Biochemist: The target is a thioredoxin domain-containing protein from Bacteroidota.

Target sequence: MKTLFAGIFMLSAMLMMSCSNKDGKTENAGNDSLAVSENVAKIQALYFHGTRQCPSCIAIGEETQKLLKSDFQSQMNAGEISFREINVDEEANFKIAEKYQVAGSALLIVKTVNGKEEINDLTGDGFKLALNMSDMFREKLKAAIDNYLK

Starting binder: SEEEKKEIFKILSKIENDMQMIYMEEYQELIKEGASEEEIDEVMKELEEFEKEMKKLFRPLLQ

Predicted structure:
């Protein structure tokens, strides 16, 4: 474990010297509020994972979908809540993974209000609870979503 | 460059996924063995620290 940490630090030092981009803030998607009102739910459940998944990683996605179906189906049908499964190994998903700074398994509950995002990161709870204590995981997830629906 | 960012991301993704799987395998084994809550919590703490270090790498590399 400690050796892998040292390897990560060394890799970071080498790559920082090659990062010279002064990222352009030029976007043709400047109407984020329009996108939110037309195609993006106010509350997004974003489930990130790699192509290879451990049982705990799989459980996060399965238990999240169970809760959304059991307790939030009407909000899902109305487009108020959405669920998106994101394989971070797919190049089409590079932008969303980069935006949320996620390269592995994660669960984010994102509320958008007036183009501003609030993020509740439930990844740790997912790893700890989704497989072994799923009722507790779904309770925490429900609480997070209920809080954003207020 | 954009191509370099994608390559860096792929490396970070493999590291994060592999380490998450290693930690969660250890977590599940400790549960099966009936390990103490302290031993189990330590594995989750180590994963949490690893995730924090990964985010520190993300910021400078993907800006």
């Amino acid at each position: 474990m400690k050796t892998l940490f040292a390897g990560i630090f060394m890799l970071s030092a080498m790559l920082m010297m090659s990062c010279s981009n002064k990222d352009g803030k030029t976007e043709n998607a400047g109407n984020d509020s329009l996108a939110v009102s037309e195609n993006v739910a106010k509350i997004q459940a974003l489930y990130f994972h790699g192509t290879r998944q451990c049982p705990s990683c799989i459980a996060i996605g399965e238990e999240t979908q169970k809760l959304l179906k059991s307790d939030f189906q009407s909000q899902m049908n109305a487009g108020e809540i959405s669920f998106r499964e994101i394989n971070v190994d797919e190049e089409a998903n590079f932008k969303i993974a980069e935006k949320y700074q996620v390269a592995g398994s994660a669960l984010l509950i994102v509320k958008t209000v007036n183009g501003k995002e609030e993020i509740n990161d439930l990844t740790g709870d997912g790893f700890k609870l989704a497989l072994n204590m799923s009722d507790m995981f779904r309770e925490k997830l429900k609480a997070a979503i209920d809080n954003y629906l207020k | 460059s954009e191509e370099e960012k994608k390559e860096i991301f792929k490396i970070l993704s493999k590291i994060e996924n592999d380490m998450q799987m290693i930690y969660m395998e250890e977590y599940q084994e400790l549960i099966k063995e009936g390990a103490s809550e302290e031993e189990i919590d330590e594995v989750m703490k180590e994963l949490e620290e690893f995730e924090k270090e990964m985010k520190k790498l993300f910021r400078p590399l993907l800006q």

Structural biologist: All structures and binding outcomes here are computed predictions, not measurements.

Biochemist: The first candidate is K5Q/E16R/Q20H/I31Q. On the binder's first helix, K5 grazes target F94 and E98, E16 rests on target A103 and G104, Q20 hydrogen-bonds to the target S105 backbone, and I31 meets target N132. What happens?

Structural biologist: Predicted binding is much weaker than for the starting design, with no reliable placement. Larger side chains at binder positions 16 and 20 may crowd the target's 103–105 loop, though no change is isolated.

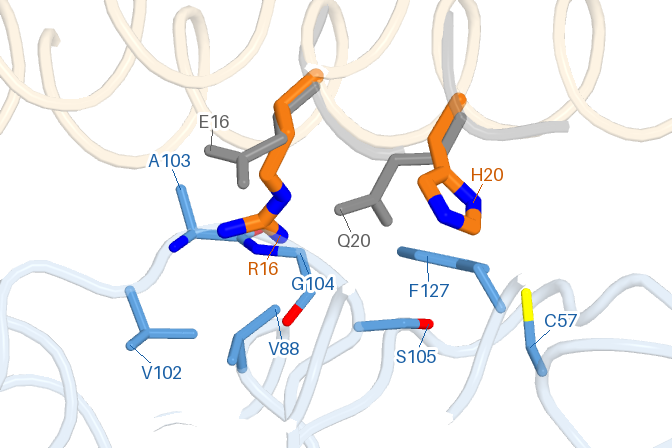
E16R and Q20H overlaid on the earlier pose near target A103, G104 and S105, with old side chains gray, new ones orange and target residues blue. Throughout, dashed lines are the polar contacts of just the one model drawn; some don't hold up in repeat predictions, and the text doesn't count them.

Biochemist: What about M19F/Y23I/L61Q/L62Y? Binder Y23 brushes target F5, binder L62 brushes target E98, and the other two have no steady partner.

Structural biologist: It is inferior by the score. Binder F19 reaches target F5 and I8, but binder K10 loses its salt bridge to target E91, which may offset that hydrophobic gain.

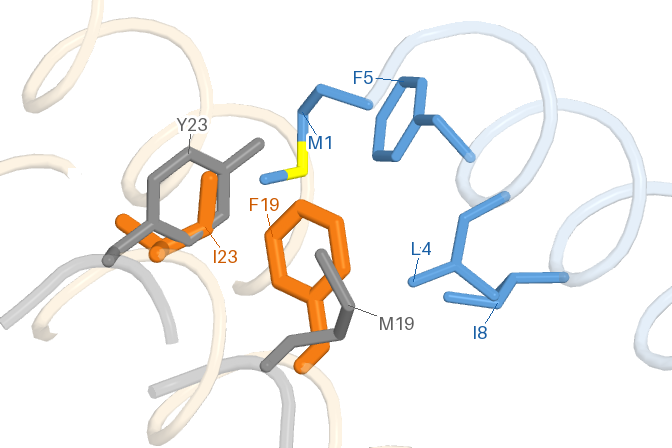
M19F and Y23I beside target L4, F5 and I8.

Biochemist: And F9H/S13A/N17Q/Y27F? Binder F9 sits among target V88, F94, A97, V102 and A103. The other three hydrogen-bond to the target: S13 to D89 and A103, N17 to G50 and A103, Y27 to K128.

Structural biologist: Predicted binding is stronger, making this the best design so far. The pose shifts, and binder H9 hydrogen-bonds to target E98 and the V88 backbone while still touching F94. Binder Q17 bonds to target D89 and A103, while binder A13 and F27 keep only nonpolar contact. Histidine plausibly suits a hydrophobic patch with polar edges, and the longer glutamine may replace the serine's bonds, but credit is shared.

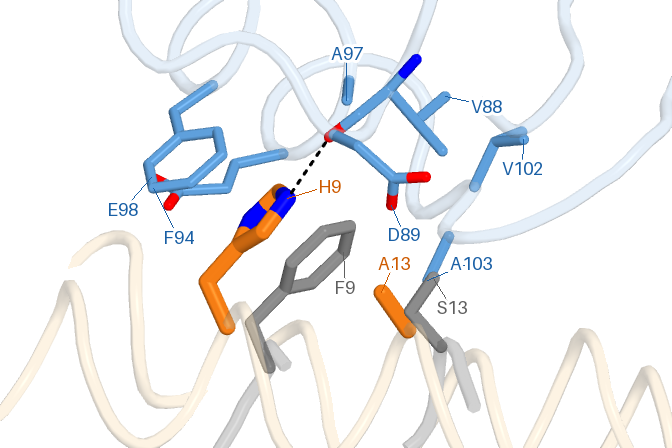
F9H and S13A near target V88, D89, F94, E98 and A103.

Biochemist: From there, how does H9Y/Q17N/F27Y/L61F fare? It alters three of those new residues, plus binder L61, which lies against target E98.

Structural biologist: It is far inferior by the score. Binder Y9 trades histidine's bonds for one to the target V102 backbone, and binder N17 bonds to target R52 instead of D89 and A103. Dismantling that network probably hurts.

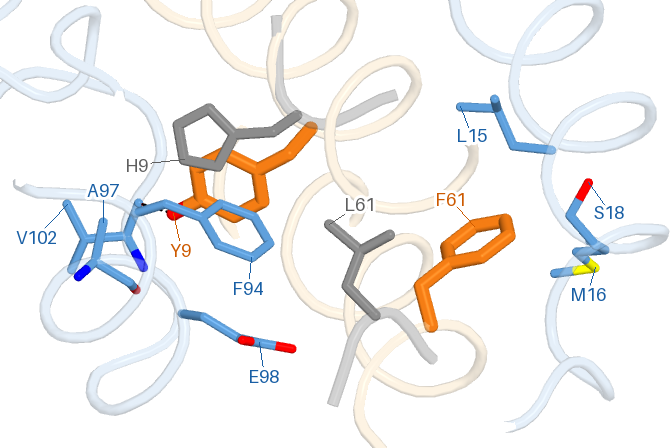
H9Y and L61F with target F94, A97, E98 and V102.

Biochemist: And F58M alone? Binder F58, on the second helix, covers target E98, Q101, V102 and A103.

Structural biologist: That strengthens predicted binding and is carried forward. Binder M58 keeps target E98, Q101 and A103. The contacts don't explain the gain, though flexible methionine may fit this loop more easily than a rigid ring.

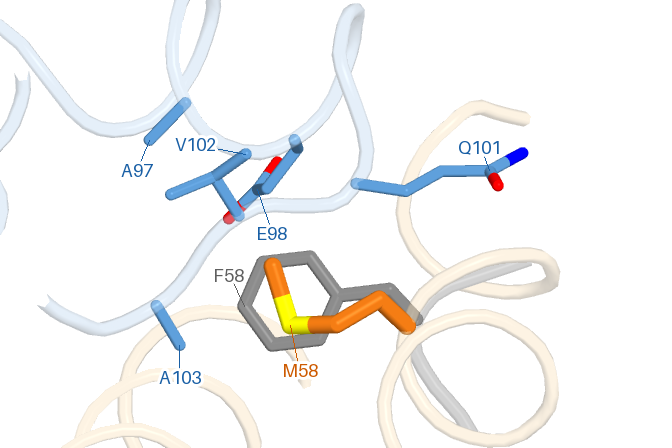
F58M against target E98, Q101, V102 and A103.

Biochemist: Consider A13P/F27Y/K55L/L62G. Binder A13, F27 and L62 touch target A103, K128 and K99 respectively, and binder K55 forms a salt bridge with target D121.

Structural biologist: Predicted binding is far weaker, and the binder finds no dependable position. Proline may distort the first helix, and leucine cannot form a salt bridge.

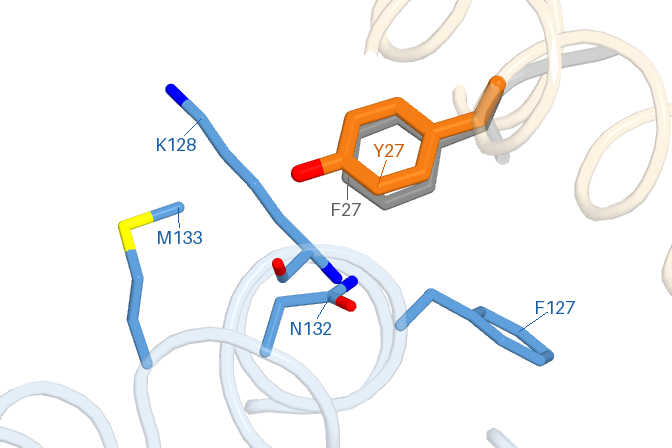
F27Y overlaid on the earlier pose near target F127, K128 and N132.

Biochemist: What of D18E/M44I/E53G/K56E? Only binder M44 has steady partners, target F127 and K128.

Structural biologist: By the score it is inferior. Binder I44 keeps both, and binder E18 pairs with target R52, but the pose shifts and binder M58 and L61 leave target E98. Glycine might loosen the second helix.

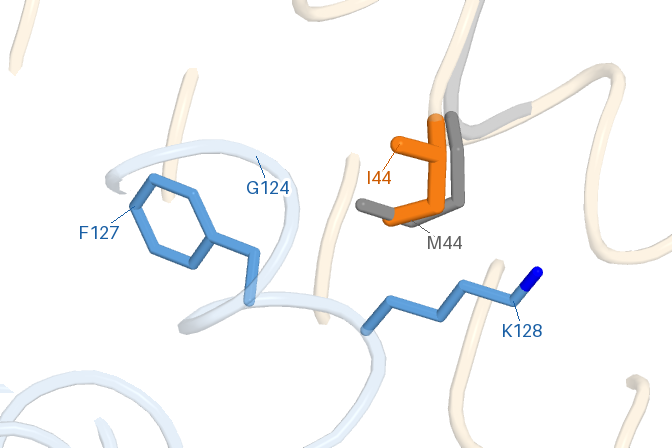
M44I near target G124, F127 and K128, with the old binder overlaid on the new pose.

Biochemist: I31V/M44I/P60A also replaces that methionine, along with binder I31 and P60, which currently lack steady contacts. The result?

Structural biologist: Predicted binding is essentially unchanged, so the best design so far stays. Binder I44 again holds target F127 and K128, suggesting that either hydrophobic side chain serves.

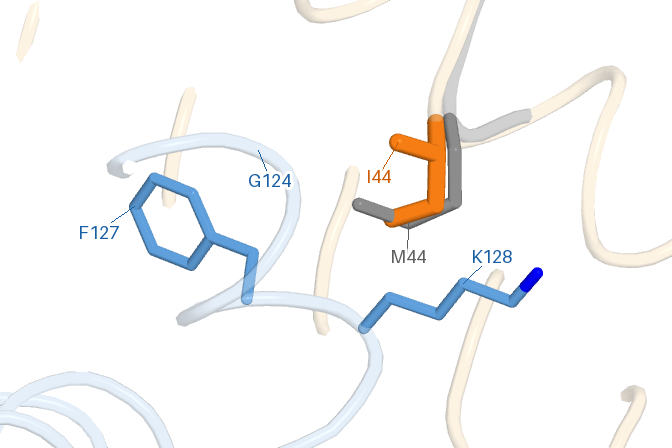
M44I beside target F127 and K128, with the old binder superimposed on the new pose.

Biochemist: How about H9Y/A13S/I40P/M44I? Binder H9 bonds to target V88 and E98, binder A13 touches target A103, binder M44 meets target F127 and K128, and binder I40 has no steady partner.

Structural biologist: Predicted binding weakens sharply. The pose moves, and although binder S13 bonds to the target A103 backbone, binder E16 and Q17 stop doing so. Losing histidine's bonds or putting proline in the second helix could be responsible.

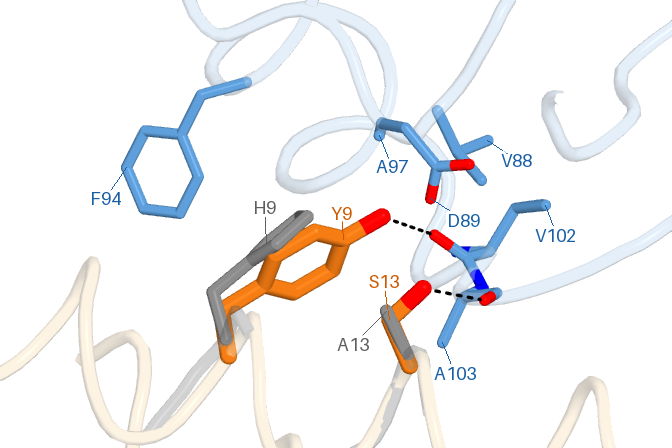
H9Y and A13S near target F94, V102 and A103, with the old binder overlaid on the new pose.

Biochemist: Take Q17H/K55F/M58R/L62A. Binder Q17 bonds to target D89 and A103, while binder K55, M58 and L62 line target E98, K99, Q101, A103 and D121.

Structural biologist: It is greatly inferior by the score, with no trustworthy pose. Disturbing both helices' contacts around the same target loop may be too much.

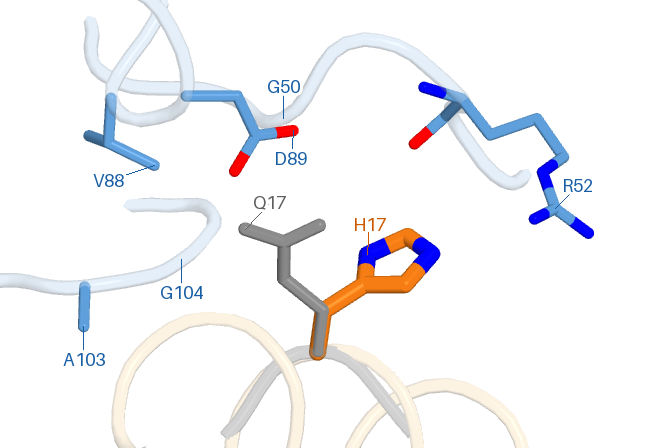
Q17H overlaid on the earlier pose near target D89, A103 and G104.

Biochemist: And A13S/E16P/F27Y/L62F? Binder A13 and E16 meet target A103, E16 with a backbone hydrogen bond; binder F27 and L62 touch target K128 and K99.

Structural biologist: Predicted binding is much weaker. The pose shifts, and binder P16 lacks that bond and may bend the helix. Binder Y27 gains a bond to the target K128 backbone, evidently not enough to compensate.

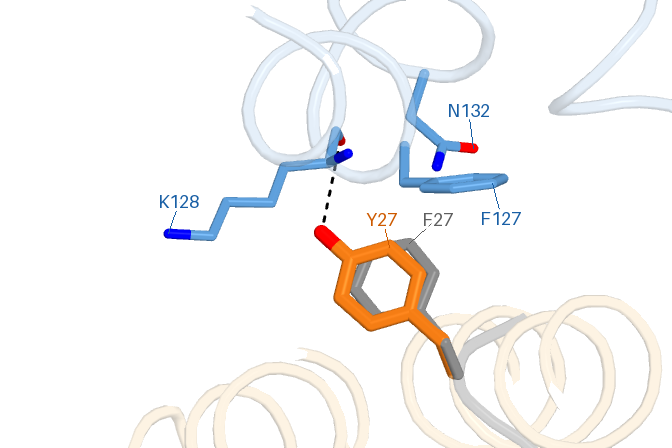
F27Y near target F127, K128 and N132, with the old binder overlaid on the new pose.

Biochemist: What does K10E do? Binder K10 pairs with target E91 and leans on F94.

Structural biologist: It weakens predicted binding. Binder E10 loses the salt bridge and only skims target F94. Placing one acid near another is the likely cost.

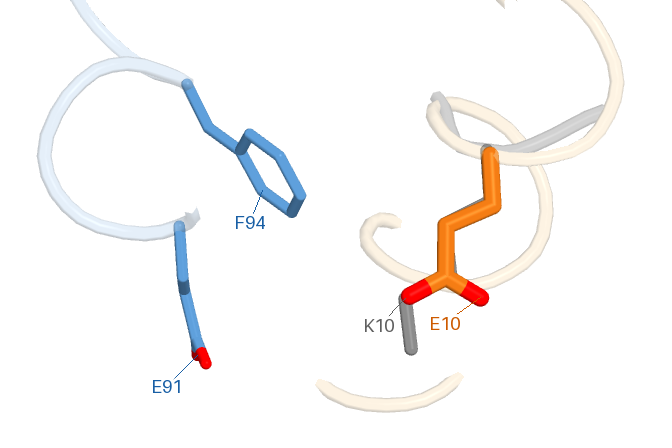
K10E beside target E91 and F94.

Biochemist: And L12A, where the binder's leucine just grazes target A103?

Structural biologist: That is inferior by the score. Alanine grazes it too, but binder H9 loses its bond to target E98, and binder M58 leaves target E98 and Q101. The leucine may support those neighbours.

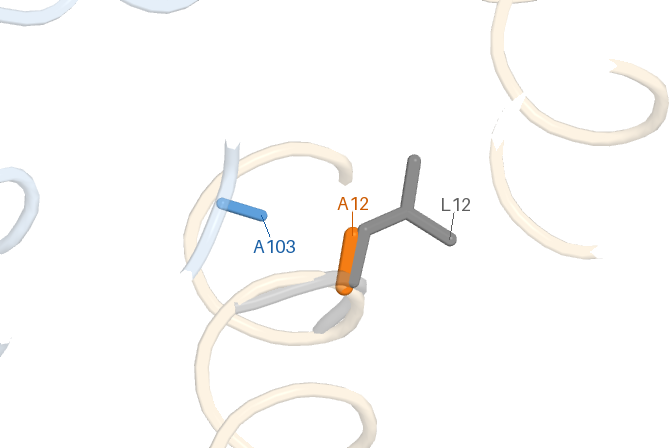
L12A next to target A103.

Biochemist: How does K6R/E16D/F27Y/L62K compare? Binder K6 pairs with target E91, binder E16 bonds to target A103, and binder F27 and L62 contact target K128 and K99.

Structural biologist: Predicted binding is weaker. Binder R6 keeps target F94 but loses the salt bridge, and the shorter binder D16 bonds to target G104 instead. Preserving charge apparently doesn't preserve geometry.

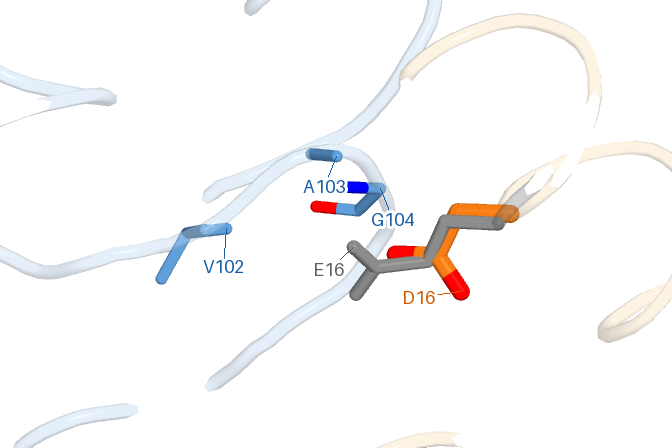
E16D by target V102, A103 and G104.

Biochemist: Then H9F/Q17N/E39K/M58H? Binder H9 and Q17 bond to target V88, E98, D89 and A103, binder M58 covers target E98, Q101 and A103, and binder E39 has no steady partner.

Structural biologist: This candidate is far inferior by the score. Binder F9 regains its hydrophobic contacts without histidine's bonds, binder N17 turns to target R52, and binder H58 misses target E98. The lost polar network is again a plausible cause.

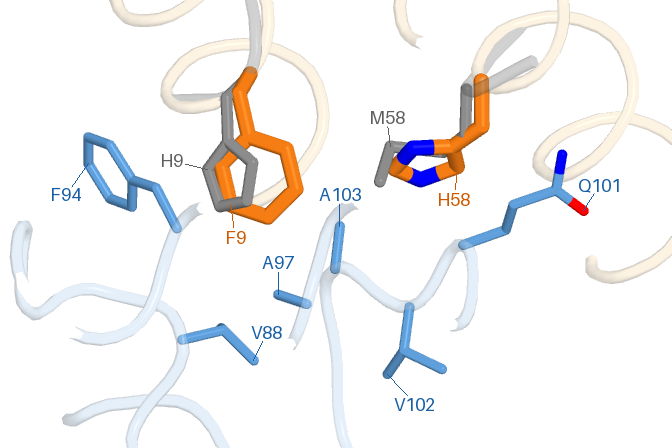
H9F and M58H near target F94, Q101 and A103, with the old binder overlaid on the new pose.

Biochemist: What about M24F/F27Y/K55E/R59Y? Binder M24 nestles against target C54, S56 and F127. Binder F27 meets target K128, binder K55 pairs with target D121, and binder R59 brushes target Q101.

Structural biologist: Predicted binding is far weaker, and placement is uncertain. Binder F24 may be too bulky, and binder E55 could repel target D121.

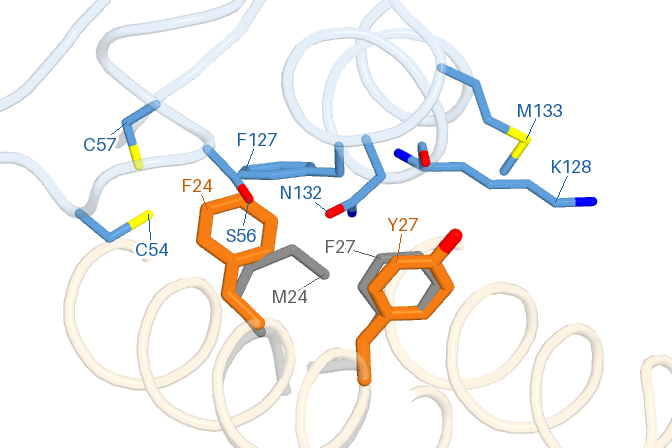
M24F and F27Y overlaid on the earlier pose near target C54, S56, F127 and K128.

Biochemist: And E16T/L47V/M58E/L61F? Binder E16 bonds to target A103, binder L47 touches target F127, and binder M58 and L61 meet target E98.

Structural biologist: The score marks it as much inferior. In a shifted pose, binder T16 loses the bond, binder V47 misses target F127, and binder E58 keeps only target Q101. Shorter side chains and an acid near target E98 probably loosen the fit.

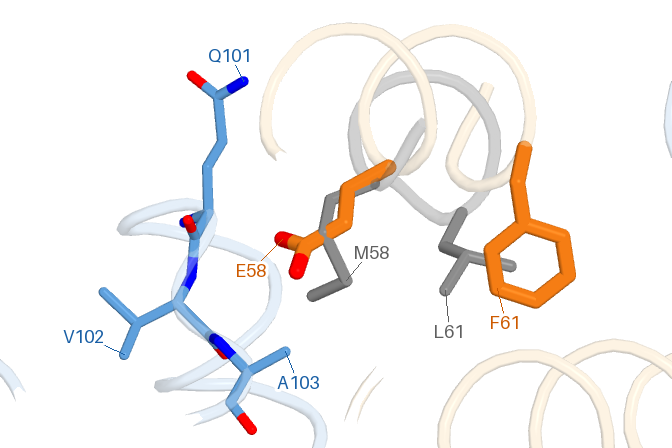
M58E and L61F near target Q101, V102 and A103, with the old binder overlaid on the new pose.

Biochemist: How does M21H/Y23L/P60A do? Binder M21 lies against target R52; the other two lack steady contacts.

Structural biologist: Predicted binding is stronger, so this becomes the best design so far. Binder H21 touches target R52 and C54, binder L23 reaches target M1, and binder K55 and R59 bond to target Q101. Broader contact may explain it, and alanine may steady the helix, although P60A brought no net gain in its earlier combination.

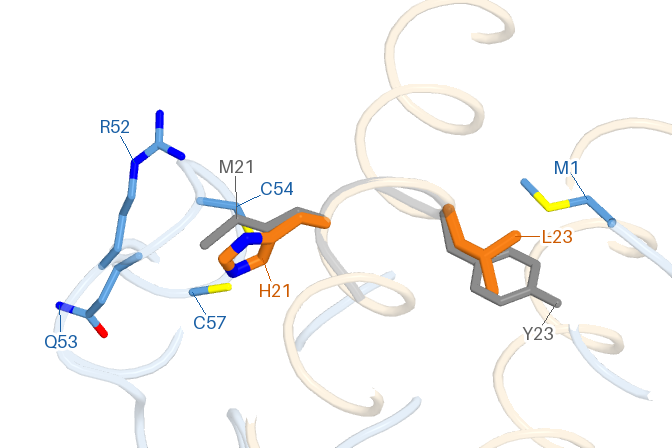
M21H and Y23L near target M1, R52 and C54, with the old binder overlaid on the new pose.

Biochemist: And E53F, where the binder's glutamate brushes target F9?

Structural biologist: It is comparable by the score and isn't kept. The pose shifts and the ring finds no steady partner, so its hydrophobicity seems to add little.

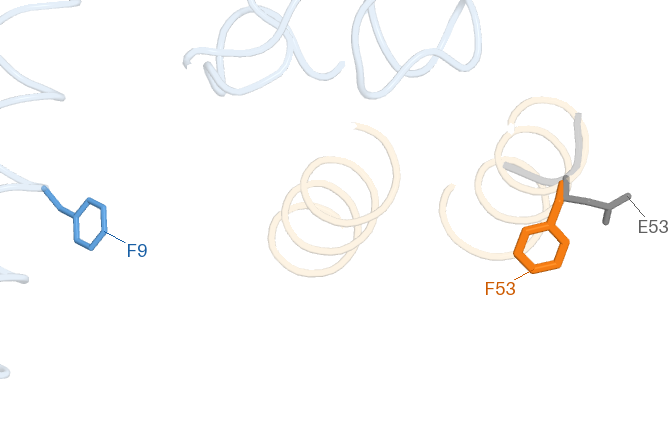
E53F near target F9.

Biochemist: Which design is best overall?

Structural biologist: The one carrying F9H/S13A/N17Q/M21H/Y23L/Y27F/F58M/P60A. Its predicted binding is far stronger than the starting design's, and its modelled interface is confident.

Final binder: SEEEKKEIHKILAKIEQDMQHILMEEFQELIKEGASEEEIDEVMKELEEFEKEMKKLMRALLQ

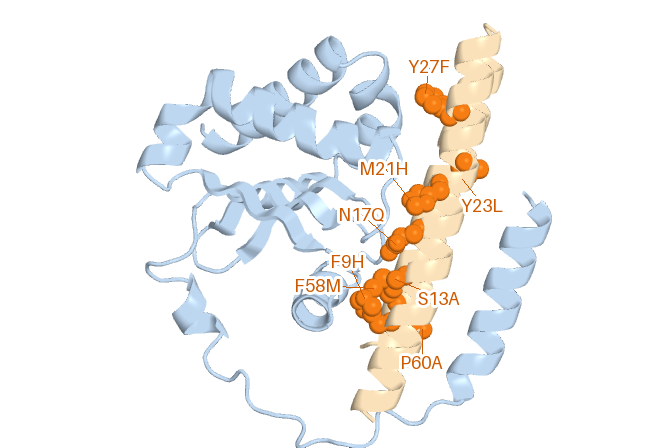
The final complex, with the target pale blue, the binder pale orange and side chains differing from the start as orange spheres.

Biochemist: What does this target want from a binder?

Structural biologist: The predictions favor hydrogen bonding along the target's 103–105 loop, supplied by binder E16, Q17 and Q20, with small A13 alongside. They favor histidine at binder position 9, between target V88 and E98, and lysines at binder positions 6 and 10, facing target E91. Around target F127 and K128 they favor hydrophobic binder residues: M24, F27, L47 and methionine or isoleucine at 44. Flexible binder M58 suits the stretch around target Q101, and binder H21 and L23 extend the contact to target C54 and M1.

They disfavor an acid at binder position 10 and trimming binder L12 to alanine. Less certainly, since these changes came in groups, they disfavor mid-helix prolines, replacing binder E16 or K55, shortening Q17, tyrosine at 27, and charge at 58.